A glutamine on a strand near the C terminus lay at the heart of the binding site on this target, a DUF2835 domain-containing protein from Chromatiaceae. All three heavy-chain CDRs of the starting antibody Fv met it. The structures described here, and every judgment that a mutation strengthened, weakened or preserved binding, came from computation rather than measurement.

Target sequence: MNTFFFSLKIHQDAFQAYYTGQARRVSVVAENGKRLELPAHVFRPFVNHQGVTGRFKVTIDDQYRLIQLERV

Starting Fv: VH: QVQLVESGGGLVQPGGSLRLSCAASGFTFGTYRMSWVRQAPGKGLEWVSAIAIYLNRTYYADSVKGRFTISRDNSKNTLYLQMNSLRAEDTAVYYCARLSVDDSGNLYLGVWGQGTLVTVSS VL: QSALTQPASVSGSPGQSITISCTGTSSDAGGLAYISWYQQHPGKAPKLMIYGVSNRPSGVSNRFSGSKSGNTASLTISGLQAGDEADYYCSSFNLKQQKWVFGTGTKVEIK

A model of the two together, with the target as the first chain:
Amino acid sequence: MNTFFFSLKIHQDAFQAYYTGQARRVSVVAENGKRLELPAHVFRPFVNHQGVTGRFKVTIDDQYRLIQLERV
Amino acid sequence: QVQLVESGGGLVQPGGSLRLSCAASGFTFGTYRMSWVRQAPGKGLEWVSAIAIYLNRTYYADSVKGRFTISRDNSKNTLYLQMNSLRAEDTAVYYCARLSVDDSGNLYLGVWGQGTLVTVSS
Amino acid sequence: QSALTQPASVSGSPGQSITISCTGTSSDAGGLAYISWYQQHPGKAPKLMIYGVSNRPSGVSNRFSGSKSGNTASLTISGLQAGDEADYYCSSFNLKQQKWVFGTGTKVEIK
């Protein structure tokens, strides 16, 4: 498994646009410089009135399957 | 504190059905892969099923495929196992477990509930 | 899918070291990926002792160590104590199938 760390700060209005666009993906740059695209809906459990903020650890396999997402 | 609490076990006749629940607390449930693991009385651990965080992908041991259905309700922080066509060999303590991953990508089942007993007997 | 093979029991005297083996029986080559070890006392849920072959989680005594050679993983308990009397299970994760497999379990007895 491969783990990557990244930070997000997305205002609620901007994040809502990902949802209304269906199947939209969030582009992030991991702390090691690697660019990742993740399905926006996996961040839904972290959404509050301020949007999505925090530092995250994502686990991806060699076939780019999203295994787990954790706020750290 | 991270916790998992199973419920819904009981006595059921062969051919019957039962739904187990696993209530999660202390973490953001919807982004963790979850598993059911069972243990027949006096026997070893057997992995039963898992559910992914994306596309609702599910995985089953061959011994339960077609009879059991794993599901989750992220709004209720609850994992489910629907067990149909139950057999005597399904008698076991059923645990829910959360996938854990270290910073190097090692996988393990790091968080377990206390278990709930299912007895399949005439 | 096949369980990983463990001896049914291993015994030792207080203060001794014992080793529990875990051998892959799967048709998949290298079927010992993501090795972890669990301790289980009667009536209790399993407790993680070792992950990633040899890593100890916080709070686990350094008397517990893990290793792997070929298709066999090993858990070693040094300085055997009464509280170590329990069942022990290895596990492996099959990445292709996305399934866990557990070992057959080993009862550790103190004589």

Binder residues carry the prefix H: or L: for the heavy or light chain, and target residues have none. Numbering runs sequentially along each chain rather than following an antibody scheme.

The glutamine, Q68, belonged to a strand running from I67 to E70. CDR-H1 lay along this strand and against the helical residues P45 and F46, while CDR-H2 covered L66, I67 and P39. CDR-H3 reached T3, F5, K57 and T59, and the light chain touched the loop residues M1 and R65.

## Variant 1: H:T31E + H:I53Y + H:R57Y

Carrying H:T31E + H:I53Y + H:R57Y, the binder was predicted to bind far less readily than the starting design. H:T31 had rested against P45, F46 and L69 and hydrogen-bonded to the L69 backbone. H:I53 had covered L66, I67 and Q68, whereas H:R57 had only grazed R65. The variant could not be placed reliably on the target. Larger side chains may have crowded the strand, but no single mutation could be blamed.

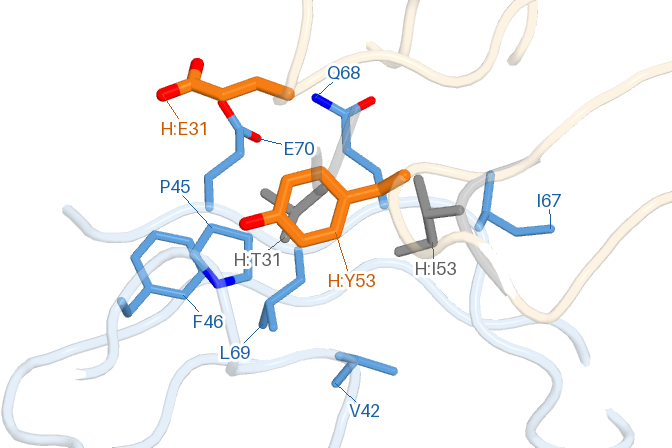
H:I53Y and H:T31E with V42, P45, F46 and I67 to E70, showing old side chains in gray, new ones in orange and target residues in blue. Each close-up shows one of several predicted models, with close polar atoms joined by dashes; a bond that most other predictions lack is treated as absent in the text.

## Variant 2: H:T31D

The H:T31D variant was predicted to bind far worse than the starting design. No dependable binding geometry emerged. Threonine had offered both a methyl group and a hydroxyl where P45, F46 and L69 surrounded an accessible piece of backbone. Aspartate probably paid heavily for bringing a charge into that nonpolar setting, as glutamate may have done before it.

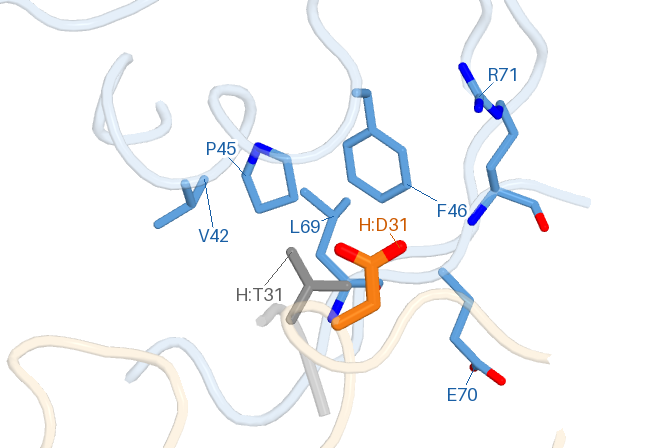
H:T31D, laid onto the earlier pose, with V42, P45, F46 and L69.

## Variant 3: H:L107E

H:L107E was expected to make the binder far less potent than the starting design, which remained the current lead. This CDR-H3 leucine had lain against M1, and with glutamate the complex was poorly defined. A carboxylate was presumably an unsuitable partner for the nonpolar methionine side chain.

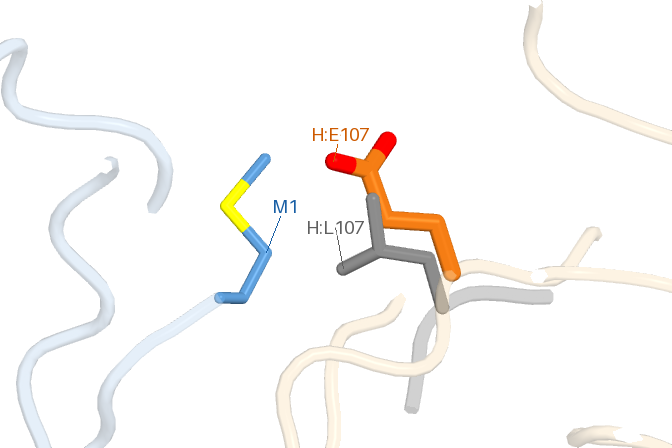
H:L107E, laid onto the earlier pose, beside M1.

## Variant 4: H:G30P

With H:G30P, the binder was predicted to bind more readily than the current lead. The CDR-H1 glycine had scarcely reached P45, whereas proline settled against it. The ring supplied nonpolar surface and may also have stiffened the loop next to H:T31. This variant became the current lead.

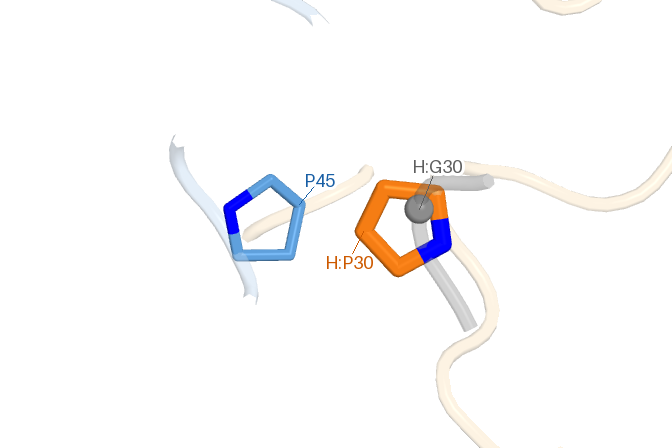
H:G30P beside the target's P45.

## Variant 5: H:Y54D + H:L99R

The H:Y54D + H:L99R variant was computed to bind far worse than the current lead. H:Y54 had leaned on P39 and H41, and H:L99 had held Q68 through packing and a backbone hydrogen bond. Both mutations put charges where uncharged side chains had packed. Either could have been responsible, and the new complex was too uncertain to interpret.

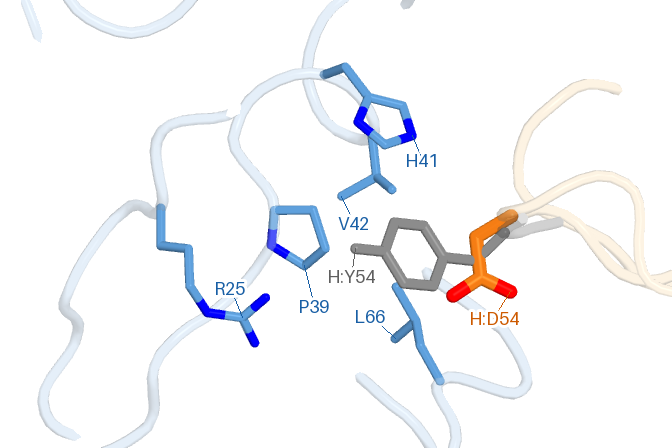
H:Y54D, superimposed on the earlier pose, with R25, P39, H41, V42 and L66.

## Variant 6: H:G105S

H:G105S was expected to leave the binder about as potent as the current lead. Glycine had made a backbone-to-backbone hydrogen bond with M1. Serine instead packed against M1 and hydrogen-bonded to T3, including its backbone. Elsewhere H:V101 gained contact with Q68, but H:R33 and H:L99 lost their backbone hydrogen bonds to it, and H:I53 left I67. The gains and losses apparently cancelled, and the mutation was not kept.

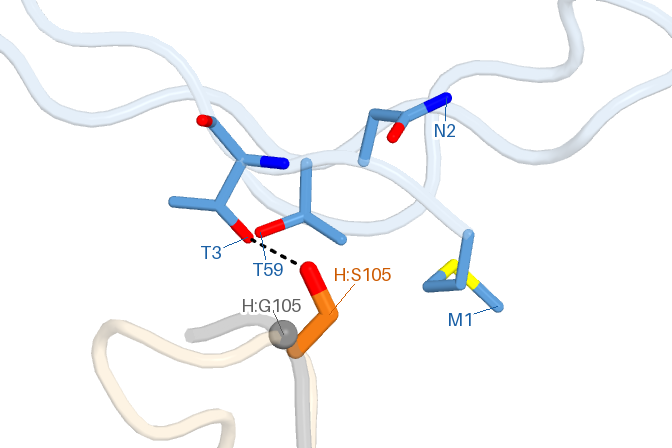
H:G105S with M1, N2, T3 and T59.

## Variant 7: H:Y59L

Bearing H:Y59L, the binder was predicted to bind far less readily than the current lead. The tyrosine had only brushed R65, and the variant had no reliable placement, so the contacts did not explain the loss. The aromatic ring may have supported the antibody's own loops.

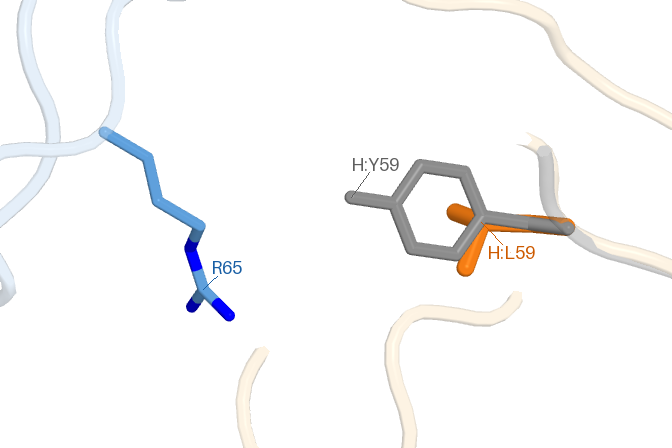
H:Y59L, laid onto the earlier pose, near R65.

## Variant 8: H:L107E + L:F93M

The H:L107E + L:F93M variant was predicted to bind far worse than the current lead. H:L107 had packed against M1, which L:F93 had touched only lightly, and their replacements could not be positioned with confidence. The glutamate had already been damaging alone, and the accompanying methionine in CDR-L3 did not rescue it.

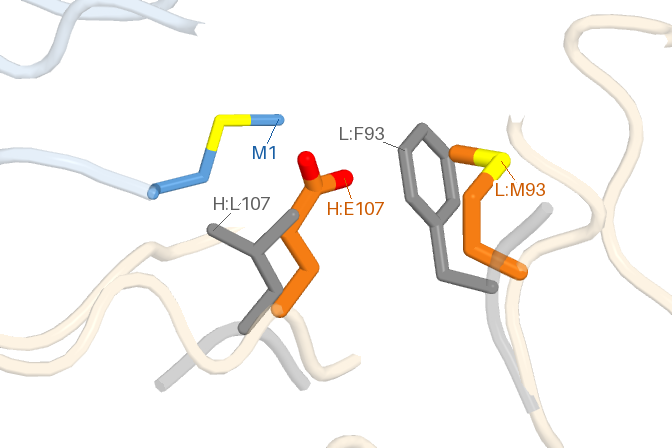
H:L107E + L:F93M, superimposed on the earlier pose, with M1.

## Variant 9: H:Y32F + H:R33V

H:Y32F + H:R33V was expected to render the binder far more potent than the current lead. Phenylalanine kept the ring against Q68 and E70 but gave up the tyrosine's hydrogen bond to E70. Valine preserved the backbone hydrogen bond to Q68 and added packing against I67. Contacts of L:L95 with M1 and L:Q98 with R65 were lost.

A compact, β-branched side chain plausibly suited this strand better than a long, charged one, although neither mutation was tested alone. Both were carried forward in the new lead.

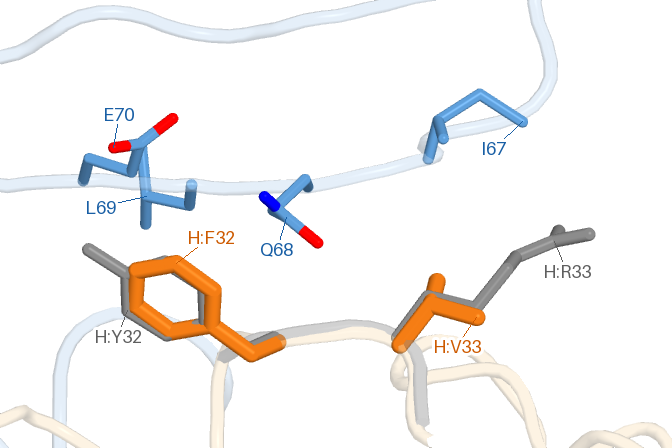
H:Y32F + H:R33V with I67, Q68, L69 and E70.

## Variant 10: H:R57D

With H:R57D, the binder was computed to bind far less readily than the current lead. H:R57 had stood close to the like charge of R65, so an acid might have been attracted there, yet no well-defined complex resulted. Charge alone did not account for this, and aspartate may have lacked the arginine's reach or packing surface.

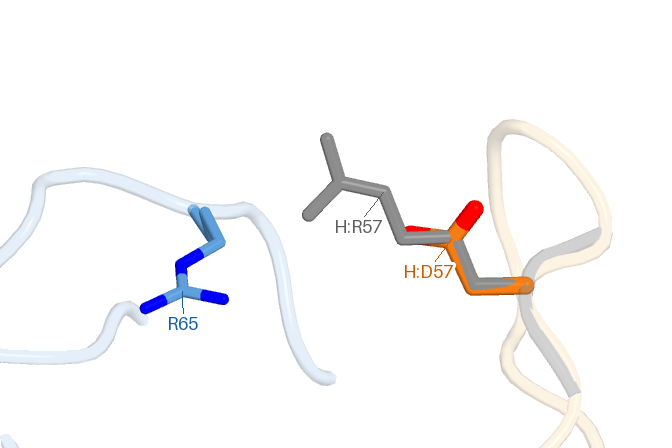
H:R57D, laid onto the earlier pose, near R65.

## Variant 11: H:L99F + H:L107Y

The H:L99F + H:L107Y variant was predicted to bind far worse than the current lead. The leucines had lain against Q68 and M1, respectively, and the contacts of their replacements could not be established. Aromatic rings are larger and less adaptable, so one or both may have overfilled the space between CDR-H3 and the target.

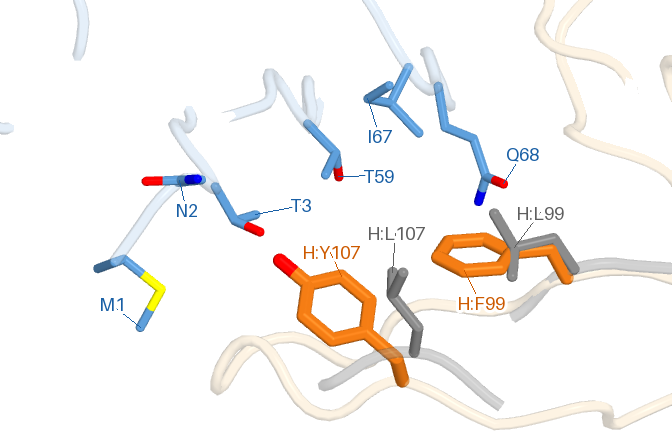
H:L99F + H:L107Y with M1, T3, T59, I67 and Q68.

## Variant 12: H:Y54F + H:D103A + L:Y34Q

H:Y54F + H:D103A + L:Y34Q was expected to leave the binder far less potent than the current lead. In that lead, H:Y54 only skimmed L66, and L:Y34 hydrogen-bonded to the M1 backbone. H:D103 formed a salt bridge with K57, lay against F5 and made a backbone hydrogen bond to T3. Alanine could not keep the salt bridge, a plausible cost, but with three mutations and no trustworthy structure the cause remained open.

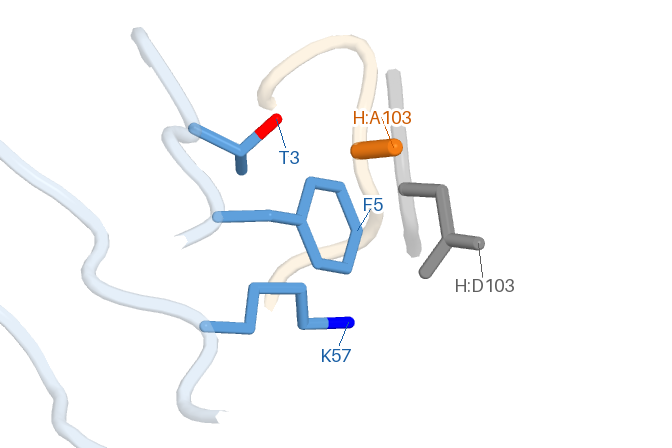
H:D103A, superimposed on the earlier pose, with T3, F5 and K57.

## Variant 13: H:I53M + H:Y54Q + H:G105F

Given H:I53M + H:Y54Q + H:G105F, the binder was predicted to bind far less readily than the current lead. The mutations replaced the branched side chain over L66, I67 and Q68, the ring near L66, and the glycine bonded to the M1 backbone. The resulting geometry was uncertain. Serine had been tolerated in place of H:G105, but phenylalanine may have been too bulky, and either CDR-H2 mutation could also have contributed.

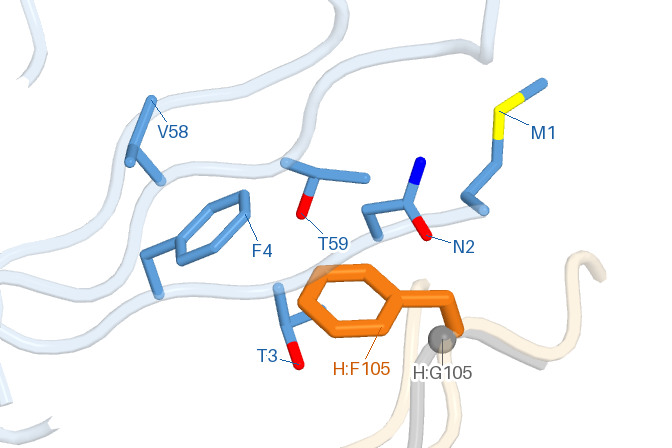
H:G105F, laid onto the earlier pose, with M1 to F4, V58 and T59.

## Variant 14: H:T31Q + L:Y34R

The H:T31Q + L:Y34R variant was computed to bind far worse than the current lead. Both original residues had hydrogen-bonded to the target backbone, H:T31 at L69 and L:Y34 at M1, and the variant found no convincing fit. Such bonds demand precise distances and angles, which flexible replacements may have failed to supply. The two effects could not be separated.

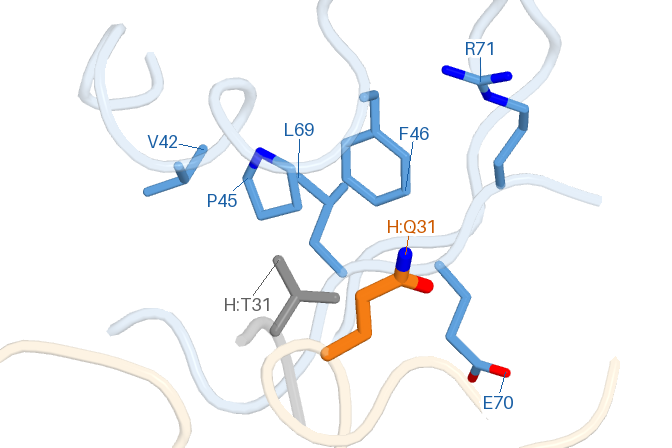
H:T31Q with V42, P45, F46 and L69.

## Variant 15: H:L107P

H:L107P was expected to keep the binder about as potent as the current lead. Proline packed against M1 as leucine had. L:F93 and L:L95 also closed on M1, and H:R57 on R65, while H:G105 lost its backbone hydrogen bond with M1. The position seemed to accept another compact nonpolar residue, but the current lead stayed unchanged.

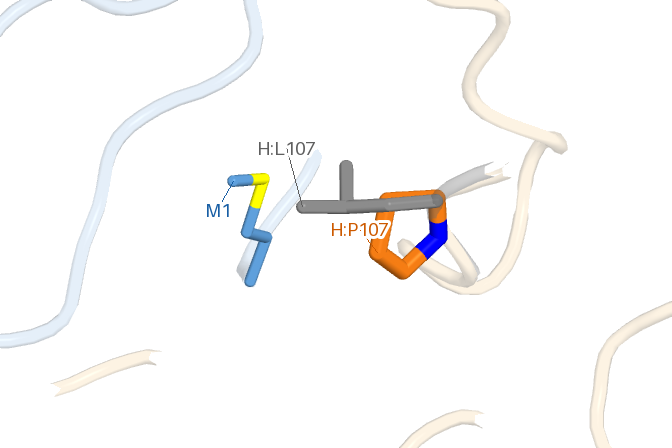
H:L107P beside M1.

## Variant 16: H:L107P + L:A29V + L:L95G

With H:L107P + L:A29V + L:L95G, the binder was predicted to bind more readily than the current lead. Proline maintained the contact with M1, joined by L:F93. L:L95 had hardly touched M1, whereas the new glycine and its neighbor L:K96 both made backbone hydrogen bonds to R65. H:Y54 also gained contact with H41. Neither L:A29 nor its replacement touched the target steadily.

Since the proline alone had been neutral, the gain probably required at least one light-chain mutation. Glycine may have let CDR-L3 turn its backbone toward R65. All three mutations passed into the new lead.

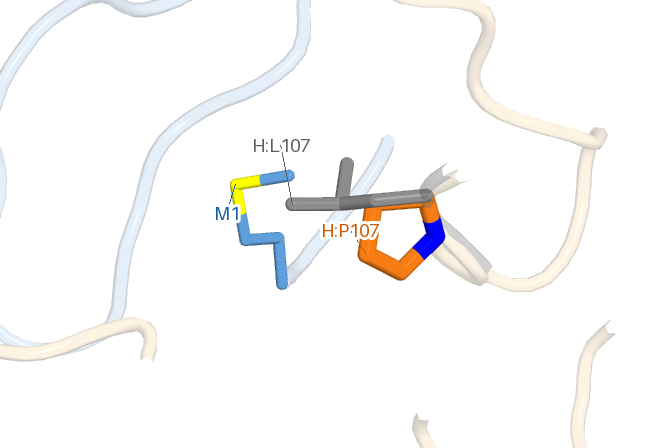
H:L107P in this variant, shown with M1.

## Variant 17: H:R57E

The H:R57E variant was predicted to bind worse than the current lead and was not kept. The arginine had packed against R65 and hydrogen-bonded to the L66 backbone, whereas glutamate made only glancing contact with R65. Arginines can stack despite their like charges, and a carboxylate cannot donate a hydrogen bond to a backbone carbonyl. As with aspartate, an opposite charge seemed a poor exchange for arginine's reach and packing.

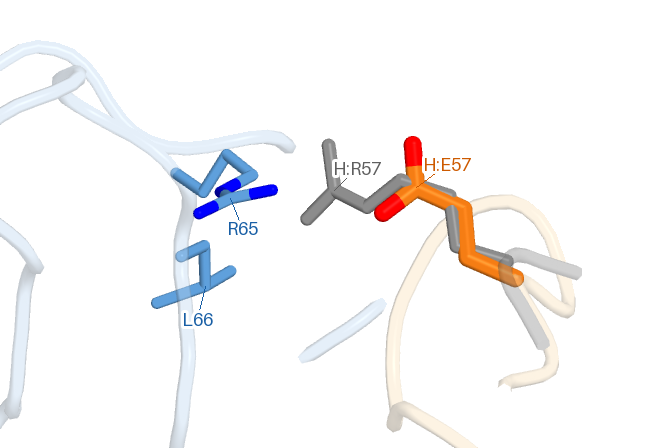
H:R57E with R65 and L66.

## The resulting design

The best design overall was variant 16, which carried H:G30P + H:Y32F + H:R33V + H:L107P + L:A29V + L:L95G. It was predicted to bind far better than the starting Fv, and its interface was modelled with confidence.

Final Fv: VH: QVQLVESGGGLVQPGGSLRLSCAASGFTFPTFVMSWVRQAPGKGLEWVSAIAIYLNRTYYADSVKGRFTISRDNSKNTLYLQMNSLRAEDTAVYYCARLSVDDSGNPYLGVWGQGTLVTVSS VL: QSALTQPASVSGSPGQSITISCTGTSSDVGGLAYISWYQQHPGKAPKLMIYGVSNRPSGVSNRFSGSKSGNTASLTISGLQAGDEADYYCSSFNGKQQKWVFGTGTKVEIK

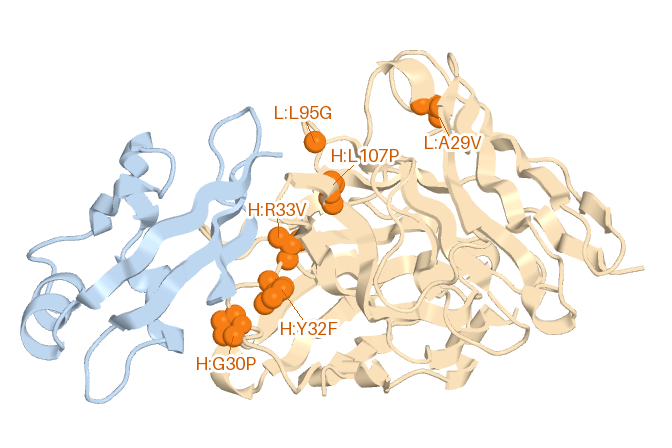
The whole final complex, with the target in pale blue, the binder in pale orange and the side chains that differ from the start as orange spheres.

## What the target asked of a binder

The predictions favored close, largely nonpolar packing along I67 to E70, secured by backbone hydrogen bonds from H:T31, H:V33 and H:L99. In CDR-H1, this meant proline at H:30 against P45, a small, uncharged threonine at H:31, and phenylalanine paired with valine at H:32 and H:33. H:T28, H:I53 and H:Y54 completed the cover over the strand and the neighboring helical region.

Around that core, M1 was best matched by leucine or proline at H:107, with L:F93 alongside and L:Y34 and a small residue at H:105 meeting the nearby backbone. The favored design kept H:V101 against T59 and the acidic H:D103 opposite K57. It engaged R65 through arginine at H:57 and the CDR-L3 backbone around glycine at L:95.

The predictions disfavored acids at H:31, H:57 and H:107, and leucine in place of H:Y59 despite that tyrosine's slight contact. Bulkier residues at H:53, H:99, H:105 and H:107 also looked unfavorable, although that evidence came only from combined mutations.